# Mutating a minibinder against elongation factor Ts

The target was elongation factor Ts from Nitrospira.

Target sequence: MSARPLDTTVSELKAKAGKGLVRVIVKVRSKVSSAEGRPSDEKEIAAAKSEISKVMQDAQAVLVEPIEGQPFVVMELTANQLDQLQATGLVESIEEDRMDRLY

Starting binder sequence: LTPLQRRDTRHNARLFIAFLKRDYGFSPRRAKRFLREVERSRDPWRVLRRYLHGKEVPRSILYVFGYLAKYKDFDGVLQ

All structures and binding outcomes here were predicted computationally, not measured.

## Trial 1

With the starting binder as the template, the mutation was alanine 31 to valine, in helix 2, where Ala31 had no steady contact with the target. Should valine be adopted, the prediction ran, the target would be held about equally tightly. Val31 made no steady contact either, and although binder Asp8 settled against target Gly69, the template stayed as it was.

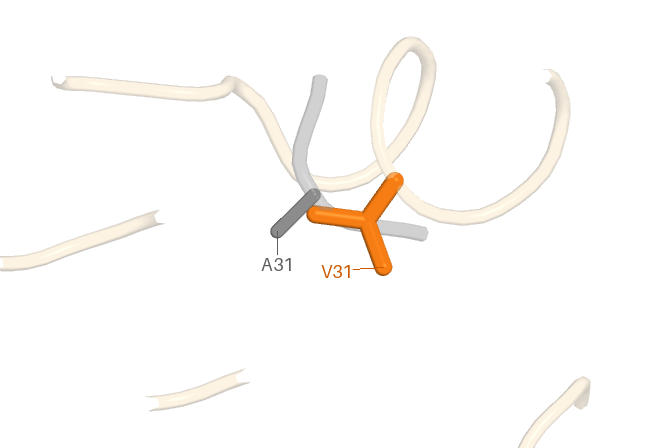
Alanine 31 to valine, with the old side chain gray and the new one orange; target residues, blue in the close-ups, are too distant to be drawn here. Only one of the repeated predictions is pictured each time, with dashes for its possible hydrogen bonds; the text counts only contacts that most of the models share.

## Trial 2

The mutation was tyrosine 63 to alanine, in binder helix 4. The tyrosine lay against target Ile25 and Phe72 and hydrogen-bonded to target Glu95. The variant was modelled as a looser binder than the template and was dropped. Ala63 only grazed target Gln70, and binder Arg59 lost its contact with Ile25. A methyl group probably left this hydrophobic patch poorly covered, and it offered Glu95 no partner.

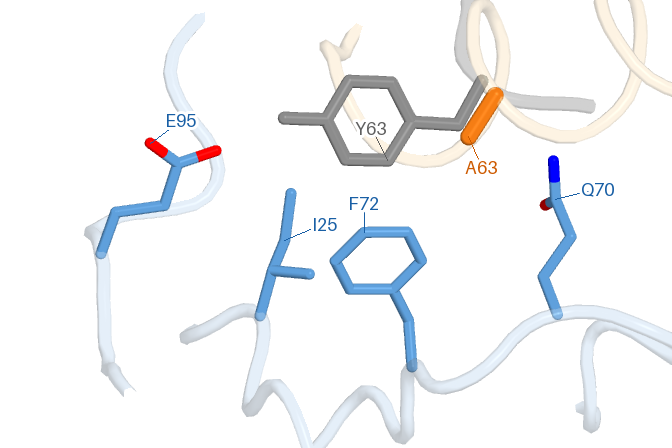
Tyrosine 63 to alanine, with target Ile25, Gln70, Phe72 and Glu95.

## Trial 3

Also in helix 4 came leucine 62 to tryptophan, replacing a side chain that rested on target Asp100. Judged against the template, it diminished predicted binding, so leucine stayed. Trp62 lay against target Leu102 instead of Asp100. Though that pairing looked chemically reasonable, the large, rigid indole may have fitted poorly beside the target's strand.

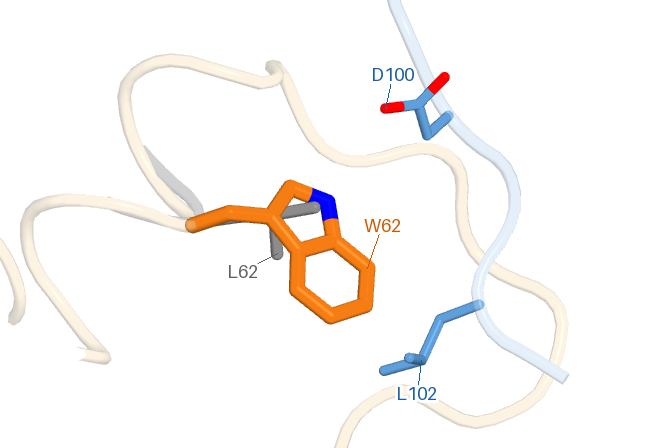
Leucine 62 to tryptophan, with target Asp100 and Leu102.

## Trial 4

This trial combined leucine 48 to arginine in helix 3, valine 57 to phenylalanine in the binder's strand, and tyrosine 63 to phenylalanine. Leu48 and Val57 both touched target Leu102, Val57 paired its backbone with target Asp100, and Tyr63 engaged target Ile25, Phe72 and Glu95. Mutant versus template, the prediction was worse, and none of the three was kept.

The new residues preserved those contacts except the hydrogen bond to Glu95. Binder Leu62 shifted from Asp100 to Leu102, and binder Asp8 gained a hydrogen bond to the backbone of target Gly69. The missing hydroxyl, or added charge or bulk beside Leu102, could each have been responsible.

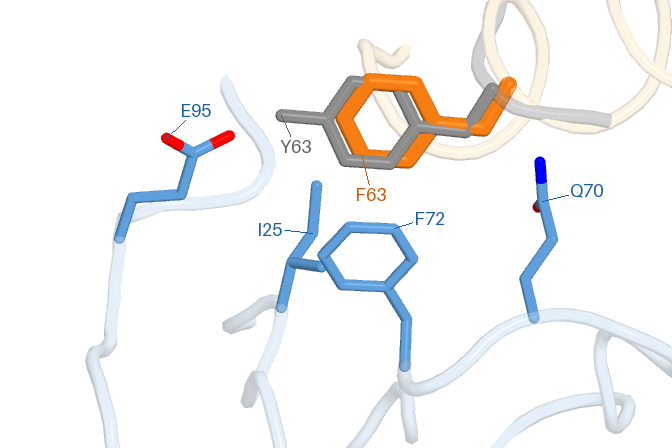
Tyrosine 63 to phenylalanine, with target Ile25, Gln70, Phe72 and Glu95.

## Trial 5

Isoleucine 61 to methionine altered a helix 4 position with no lasting target contact. With methionine adopted, the target was expected to be held about as tightly, and the template was retained. Met61 found no partner either, so the interface was presumably indifferent to this exchange of hydrophobic side chains.

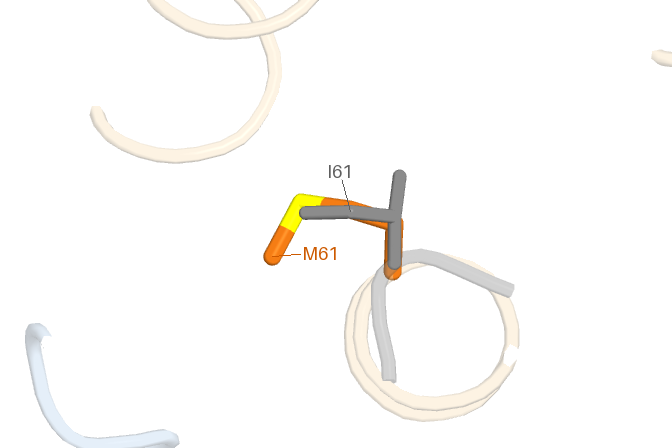
Isoleucine 61 to methionine, with no target residue near enough to draw.

## Trial 6

The mutation was glycine 54 to alanine, in the binder's strand, where the glycine backbone hydrogen-bonded to target Arg101 and to the backbone of target Leu102. The variant was computed to be on par with the template and was not carried forward. Ala54 made the same bonds, and binder Asp8 picked up target Gly69. The strand pairing apparently did not need glycine's flexibility.

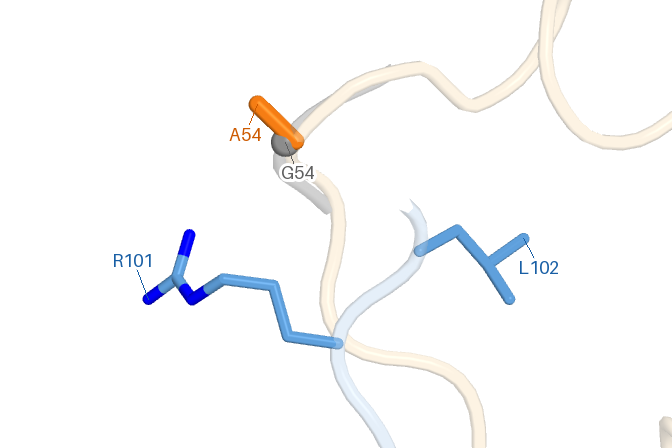
Glycine 54 to alanine, with target Arg101 and Leu102.

## Trial 7

Aspartate 8 to leucine, in helix 1, came with leucine 48 to valine and arginine 49 to isoleucine, in helix 3. Asp8 sat against target Glu68 despite their like charges, Leu48 touched target Leu102, and Arg49 just brushed target Tyr103. Compared with the template, the set gave weaker predicted binding and was discarded.

Leu8 still touched Glu68 and Ile49 still brushed Tyr103, but Val48 hardly reached Leu102. Thinner packing there may have outweighed any relief of charge repulsion, though no mutation was tested alone.

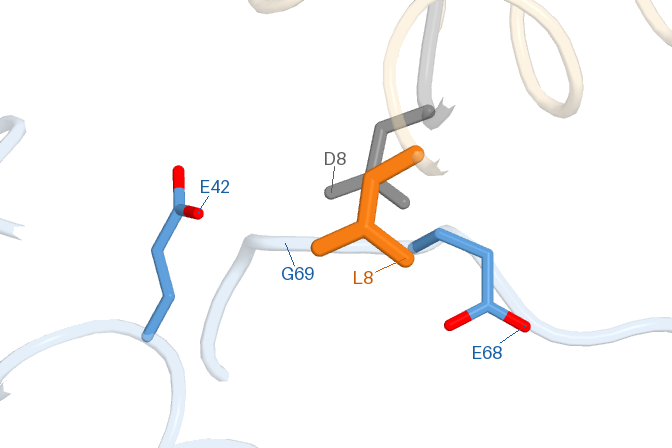
Aspartate 8 to leucine, with target Glu42, Glu68 and Gly69.

## Trial 8

The mutation was glutamate 56 to asparagine, in the binder's strand. Glu56 lay across target Met99 and Arg101, forming a salt bridge with the latter. Mutant and template were roughly equivalent in the prediction, so glutamate remained. Asn56 kept only the Met99 contact, suggesting that the salt bridge contributed little, as often happens when water competes for both charges.

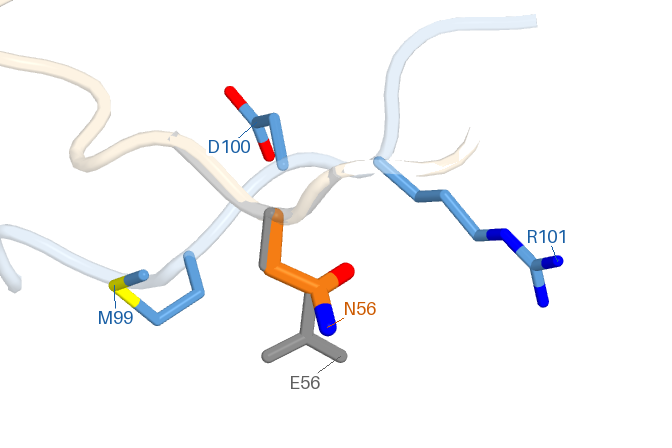
Glutamate 56 to asparagine, with target Met99, Asp100 and Arg101.

## Trial 9

The mutations were asparagine 12 to leucine, arginine 49 to glutamine and arginine 59 to glutamate. Asn12, in helix 1, hydrogen-bonded to the backbone of target Glu68, and Arg49 grazed target Tyr103. Arg59, in helix 4, touched target Ile25, formed salt bridges with target Glu95 and Asp100, and bonded through its backbone to target Asp97 and Arg98. The variant was predicted to be far looser than the template and was rejected.

It could not be placed reliably on the target, so its contacts were unknown. A carboxylate facing Glu95 and Asp100 would turn attraction into repulsion, making Glu59 the likeliest cause, although the other mutations may have contributed.

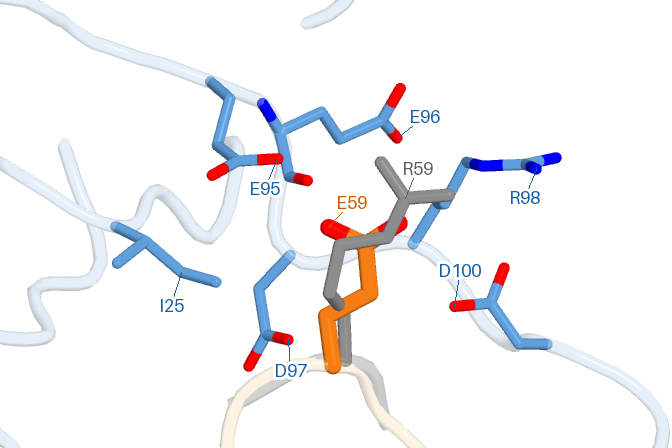
Arginine 59 to glutamate, with the variant laid onto the template's pose beside target Ile25, Glu95, Asp97, Arg98 and Asp100.

## Trial 10

Here leucine 52 to valine, in helix 3, joined glutamate 56 to glutamine and tyrosine 63 to tryptophan. Leu52 touched target Leu102, Glu56 met target Met99 and Arg101, and Tyr63 covered target Ile25 and Phe72 while bonding to target Glu95. Judged against the template, the combination greatly diminished modelled binding and was set aside.

Val52 and Gln56 kept their packing partners, without the Arg101 salt bridge. Trp63 still covered the patch but pressed on Glu95 without a hydrogen bond. Binder Arg59 lost its bridge to Glu95, and binder Tyr67 left target Gly69. Since position 56 had tolerated losing its charge, I suspected the indole of disturbing the bonds around Glu95, without excluding a cost from the shorter Val52.

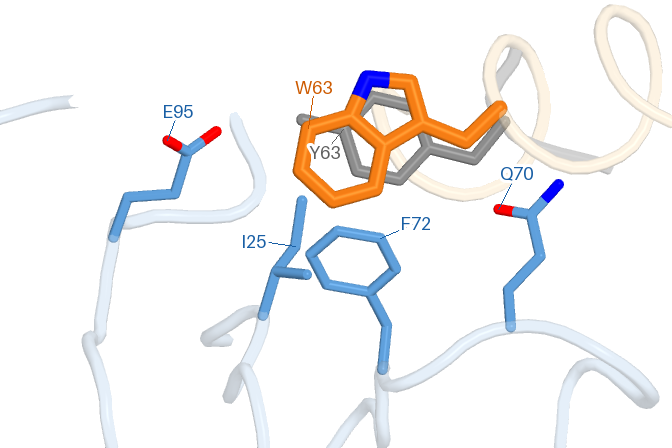
Tyrosine 63 to tryptophan, with target Ile25, Gln70, Phe72 and Glu95.

## Trial 11

Glutamate 56 to alanine revisited the binder residue lying over target Met99 and Arg101. Were alanine adopted, the predicted hold on the target would be much the same, so the template stood. Ala56 touched only Met99, while binder Asp8 gained contact with target Gly69. Like asparagine, alanine argued that the bridge to Arg101 was dispensable.

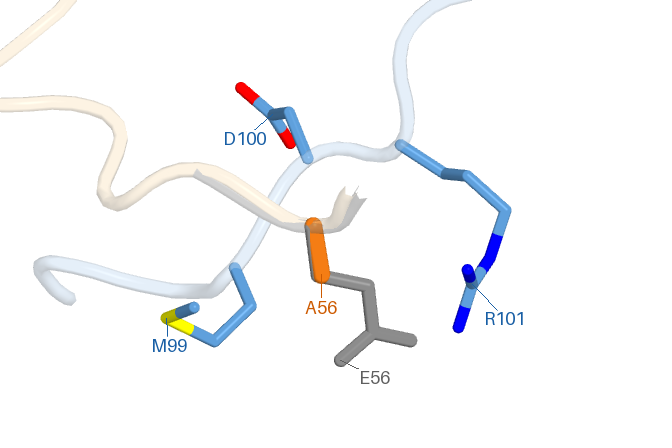
Glutamate 56 to alanine, with target Met99, Asp100 and Arg101.

## Trial 12

The mutation was leucine 15 to arginine, in helix 1, where the leucine leaned on target Glu65. The variant was modelled as a tighter binder than the template and took its place.

Arg15 kept that packing and added a salt bridge to Glu65, with hydrogen bonds to the backbones of target Glu65 and Pro66. Nearby, binder His11 bonded to Glu65, and binder Asp8 touched target Gly69 and bonded to its backbone. Giving the target's carboxylate a positive partner in place of a hydrocarbon probably accounted for the gain.

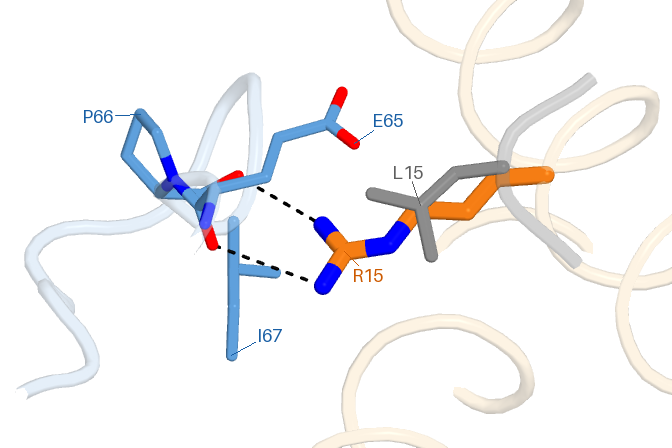
Leucine 15 to arginine, with target Glu65, Pro66 and Ile67.

## Trial 13

Alanine 31 to valine was tried on the template carrying Arg15, in which Ala31 still had no steady target contact. Against this template, it conferred improved predicted binding and was carried forward.

Val31 remained out of steady contact, while binder His11 lost its hydrogen bond to target Glu65 and binder Arg15 lost its bond to that residue's backbone. The contacts did not explain the gain, or why the same mutation had been neutral earlier.

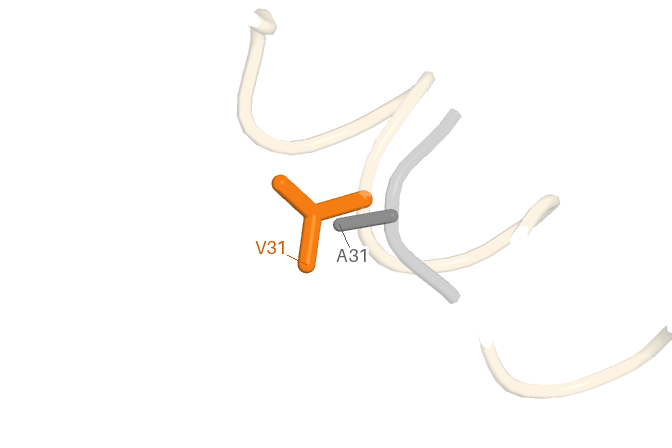
Alanine 31 to valine, with no target residue close enough to show.

## Trial 14

The mutation was aspartate 8 to histidine. Binder Asp8 lay against target Glu68 and Gly69, close to the glutamate's negative charge. Mutant versus template, the computed binding was worse, and aspartate stayed.

His8 kept both contacts and also touched and hydrogen-bonded to target Glu42. Binder Thr2 reached target Pro39, and binder His11 and Arg15 regained their bonds to target Glu65, but the backbone of binder Tyr63 lost a hydrogen bond to target Gln70. Gains along helix 1 may have come at the expense of helix 4, though the contacts gave no clear explanation.

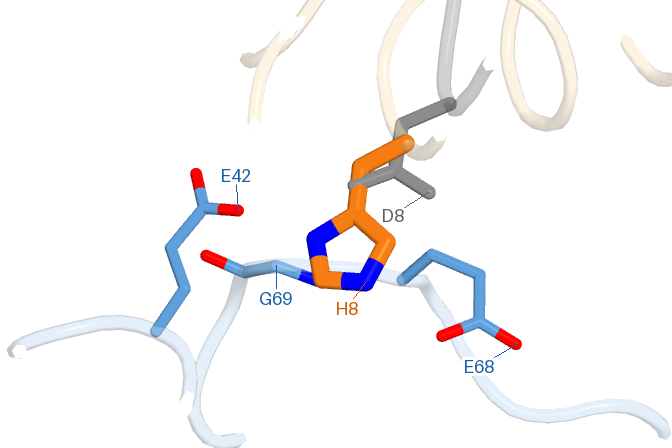
Aspartate 8 to histidine, with target Glu42, Glu68 and Gly69.

## Trial 15

This trial combined leucine 52 to arginine, glutamate 56 to arginine and tyrosine 67 to tryptophan. Leu52 rested on target Leu102, Glu56 on target Met99 and Arg101, and Tyr67, in helix 4, on target Gly69 and Gln70. Should all three be adopted, the target was predicted to be held far more weakly, so none was.

Arg52 scarcely reached Leu102, Arg56 kept its packing but put a positive charge beside Arg101, and Trp67 retained the loop contacts. Lost hydrophobic packing and new repulsion were plausible causes that could not be separated. Reversing the charge at position 56 may cost more than removing it.

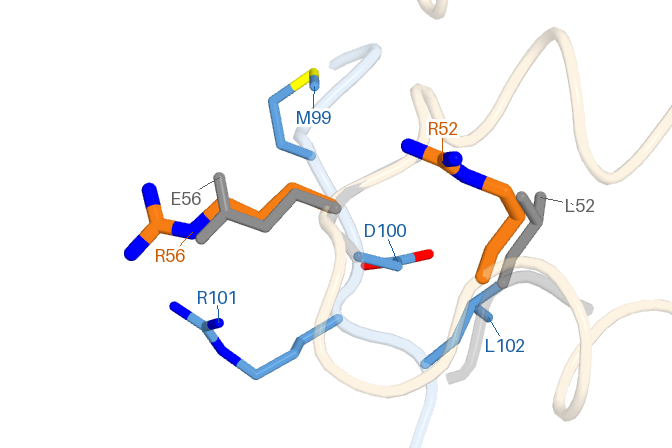
Glutamate 56 to arginine and leucine 52 to arginine, with target Met99, Asp100, Arg101 and Leu102.

## Trial 16

The mutation was arginine 15 to lysine. Binder Arg15 lay against target Glu65, formed a salt bridge with it, and bonded to the backbone of target Pro66. The variant came out on par with the template in the prediction, and arginine was retained. Lys15 kept only the salt bridge, and binder Val64 lost contact with target Ile67. Positive charge therefore seemed to be what mattered at position 15.

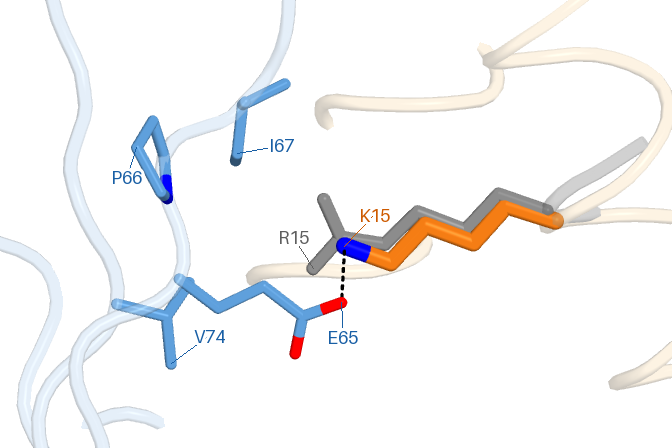
Arginine 15 to lysine, with target Glu65, Pro66, Ile67 and Val74.

## Trial 17

The mutations were histidine 11 to tyrosine, lysine 55 to glutamine and arginine 59 to tyrosine. His11 touched target Glu68, Lys55 in the strand paired its backbone with target Leu102, and Arg59 bridged target Glu95 and Asp100 while touching target Ile25 and Arg98. Judged against the template, the set sharply reduced predicted binding and was dropped.

Tyr11 and Gln55 preserved the old contacts. Tyr59 kept the backbone bonds to target Asp97 and Arg98 and lay against Arg98 and Asp100, but the salt bridges and Ile25 contact were gone, and binder Leu62 slipped off Leu102. As in trial 9, the evidence pointed to Arg59 without isolating it.

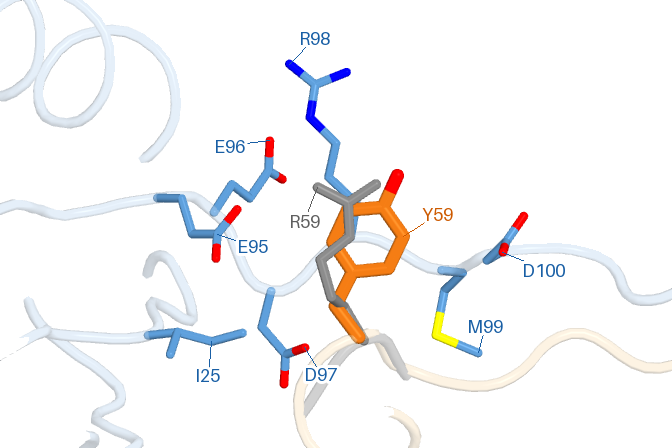
Arginine 59 to tyrosine, with target Ile25, Glu95, Asp97, Arg98 and Asp100.

## Trial 18

Histidine 11 to lysine came with glycine 54 to leucine and glycine 76 to glutamate. His11 touched target Glu68, Gly54 bonded through its backbone to target Arg101 and Leu102, and Gly76, in a binder loop, had no steady target contact. Mutant versus template, the prediction was better, and all three were kept.

Lys11 lay against Glu68, Leu54 preserved the backbone bonds while reaching target Tyr103, and Glu76 made no lasting contact. Leucine against the aromatic ring could have helped, as could a positive charge near Glu68, although no salt bridge appeared there. The credit belonged to the set.

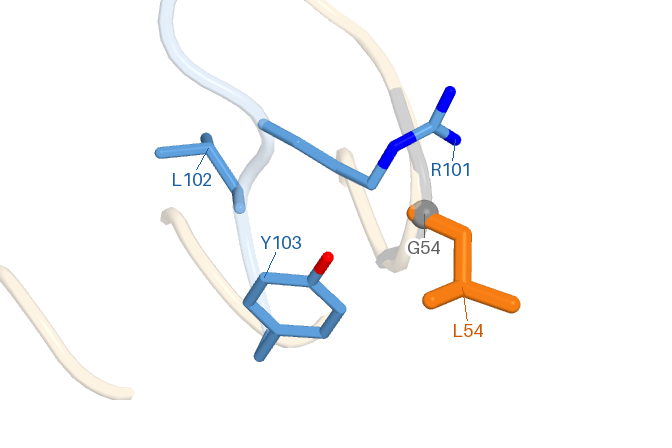
Glycine 54 to leucine, with target Arg101, Leu102 and Tyr103.

## What the target wanted

The best design carried histidine 11 to lysine, leucine 15 to arginine, alanine 31 to valine, glycine 54 to leucine and glycine 76 to glutamate. Its predicted binding was far better than the starting binder's, and its interface was modelled with confidence.

Final binder sequence: LTPLQRRDTRKNARRFIAFLKRDYGFSPRRVKRFLREVERSRDPWRVLRRYLHLKEVPRSILYVFGYLAKYKDFDEVLQ

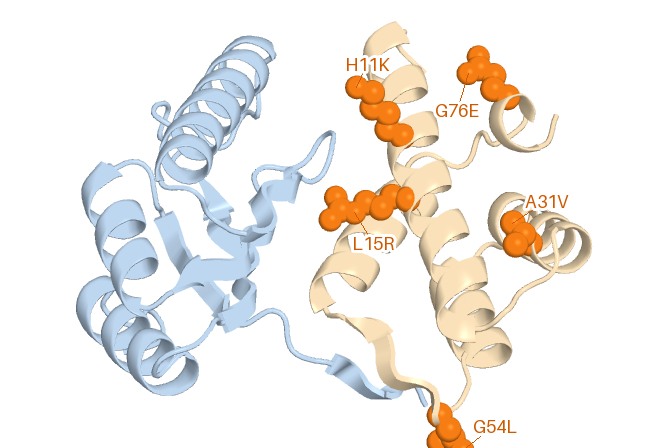
The whole final complex, with the target pale blue, the binder pale orange and the side chains that differ from the start as orange spheres.

In binder helix 4, the predictions favored arginine at 59, between target Glu95 and Asp100, and tyrosine at 63, covering target Ile25 and Phe72 while bonding to Glu95. Every variant replacing either fared worse, although only alanine at 63 was tested alone. In helix 1, they favored arginine or lysine at 15, facing target Glu65.

Along the target's stretch from Asp100 to Tyr103, they favored a backbone-paired binder strand, with binder Leu48, Leu52, Val57 and Leu62 gathered around target Leu102. Binder position 54 accepted alanine or leucine, and position 56 tolerated small neutral residues. Lys11, Leu54 and Glu76 were supported as an improvement only together, and Val31 only once Arg15 was present.

The predictions argued against tryptophan at binder position 62 and histidine at 8. Less directly, from combined mutations, they also argued against shortened or charged side chains at 48 and 52, and against a positive charge at 56 beside target Arg101.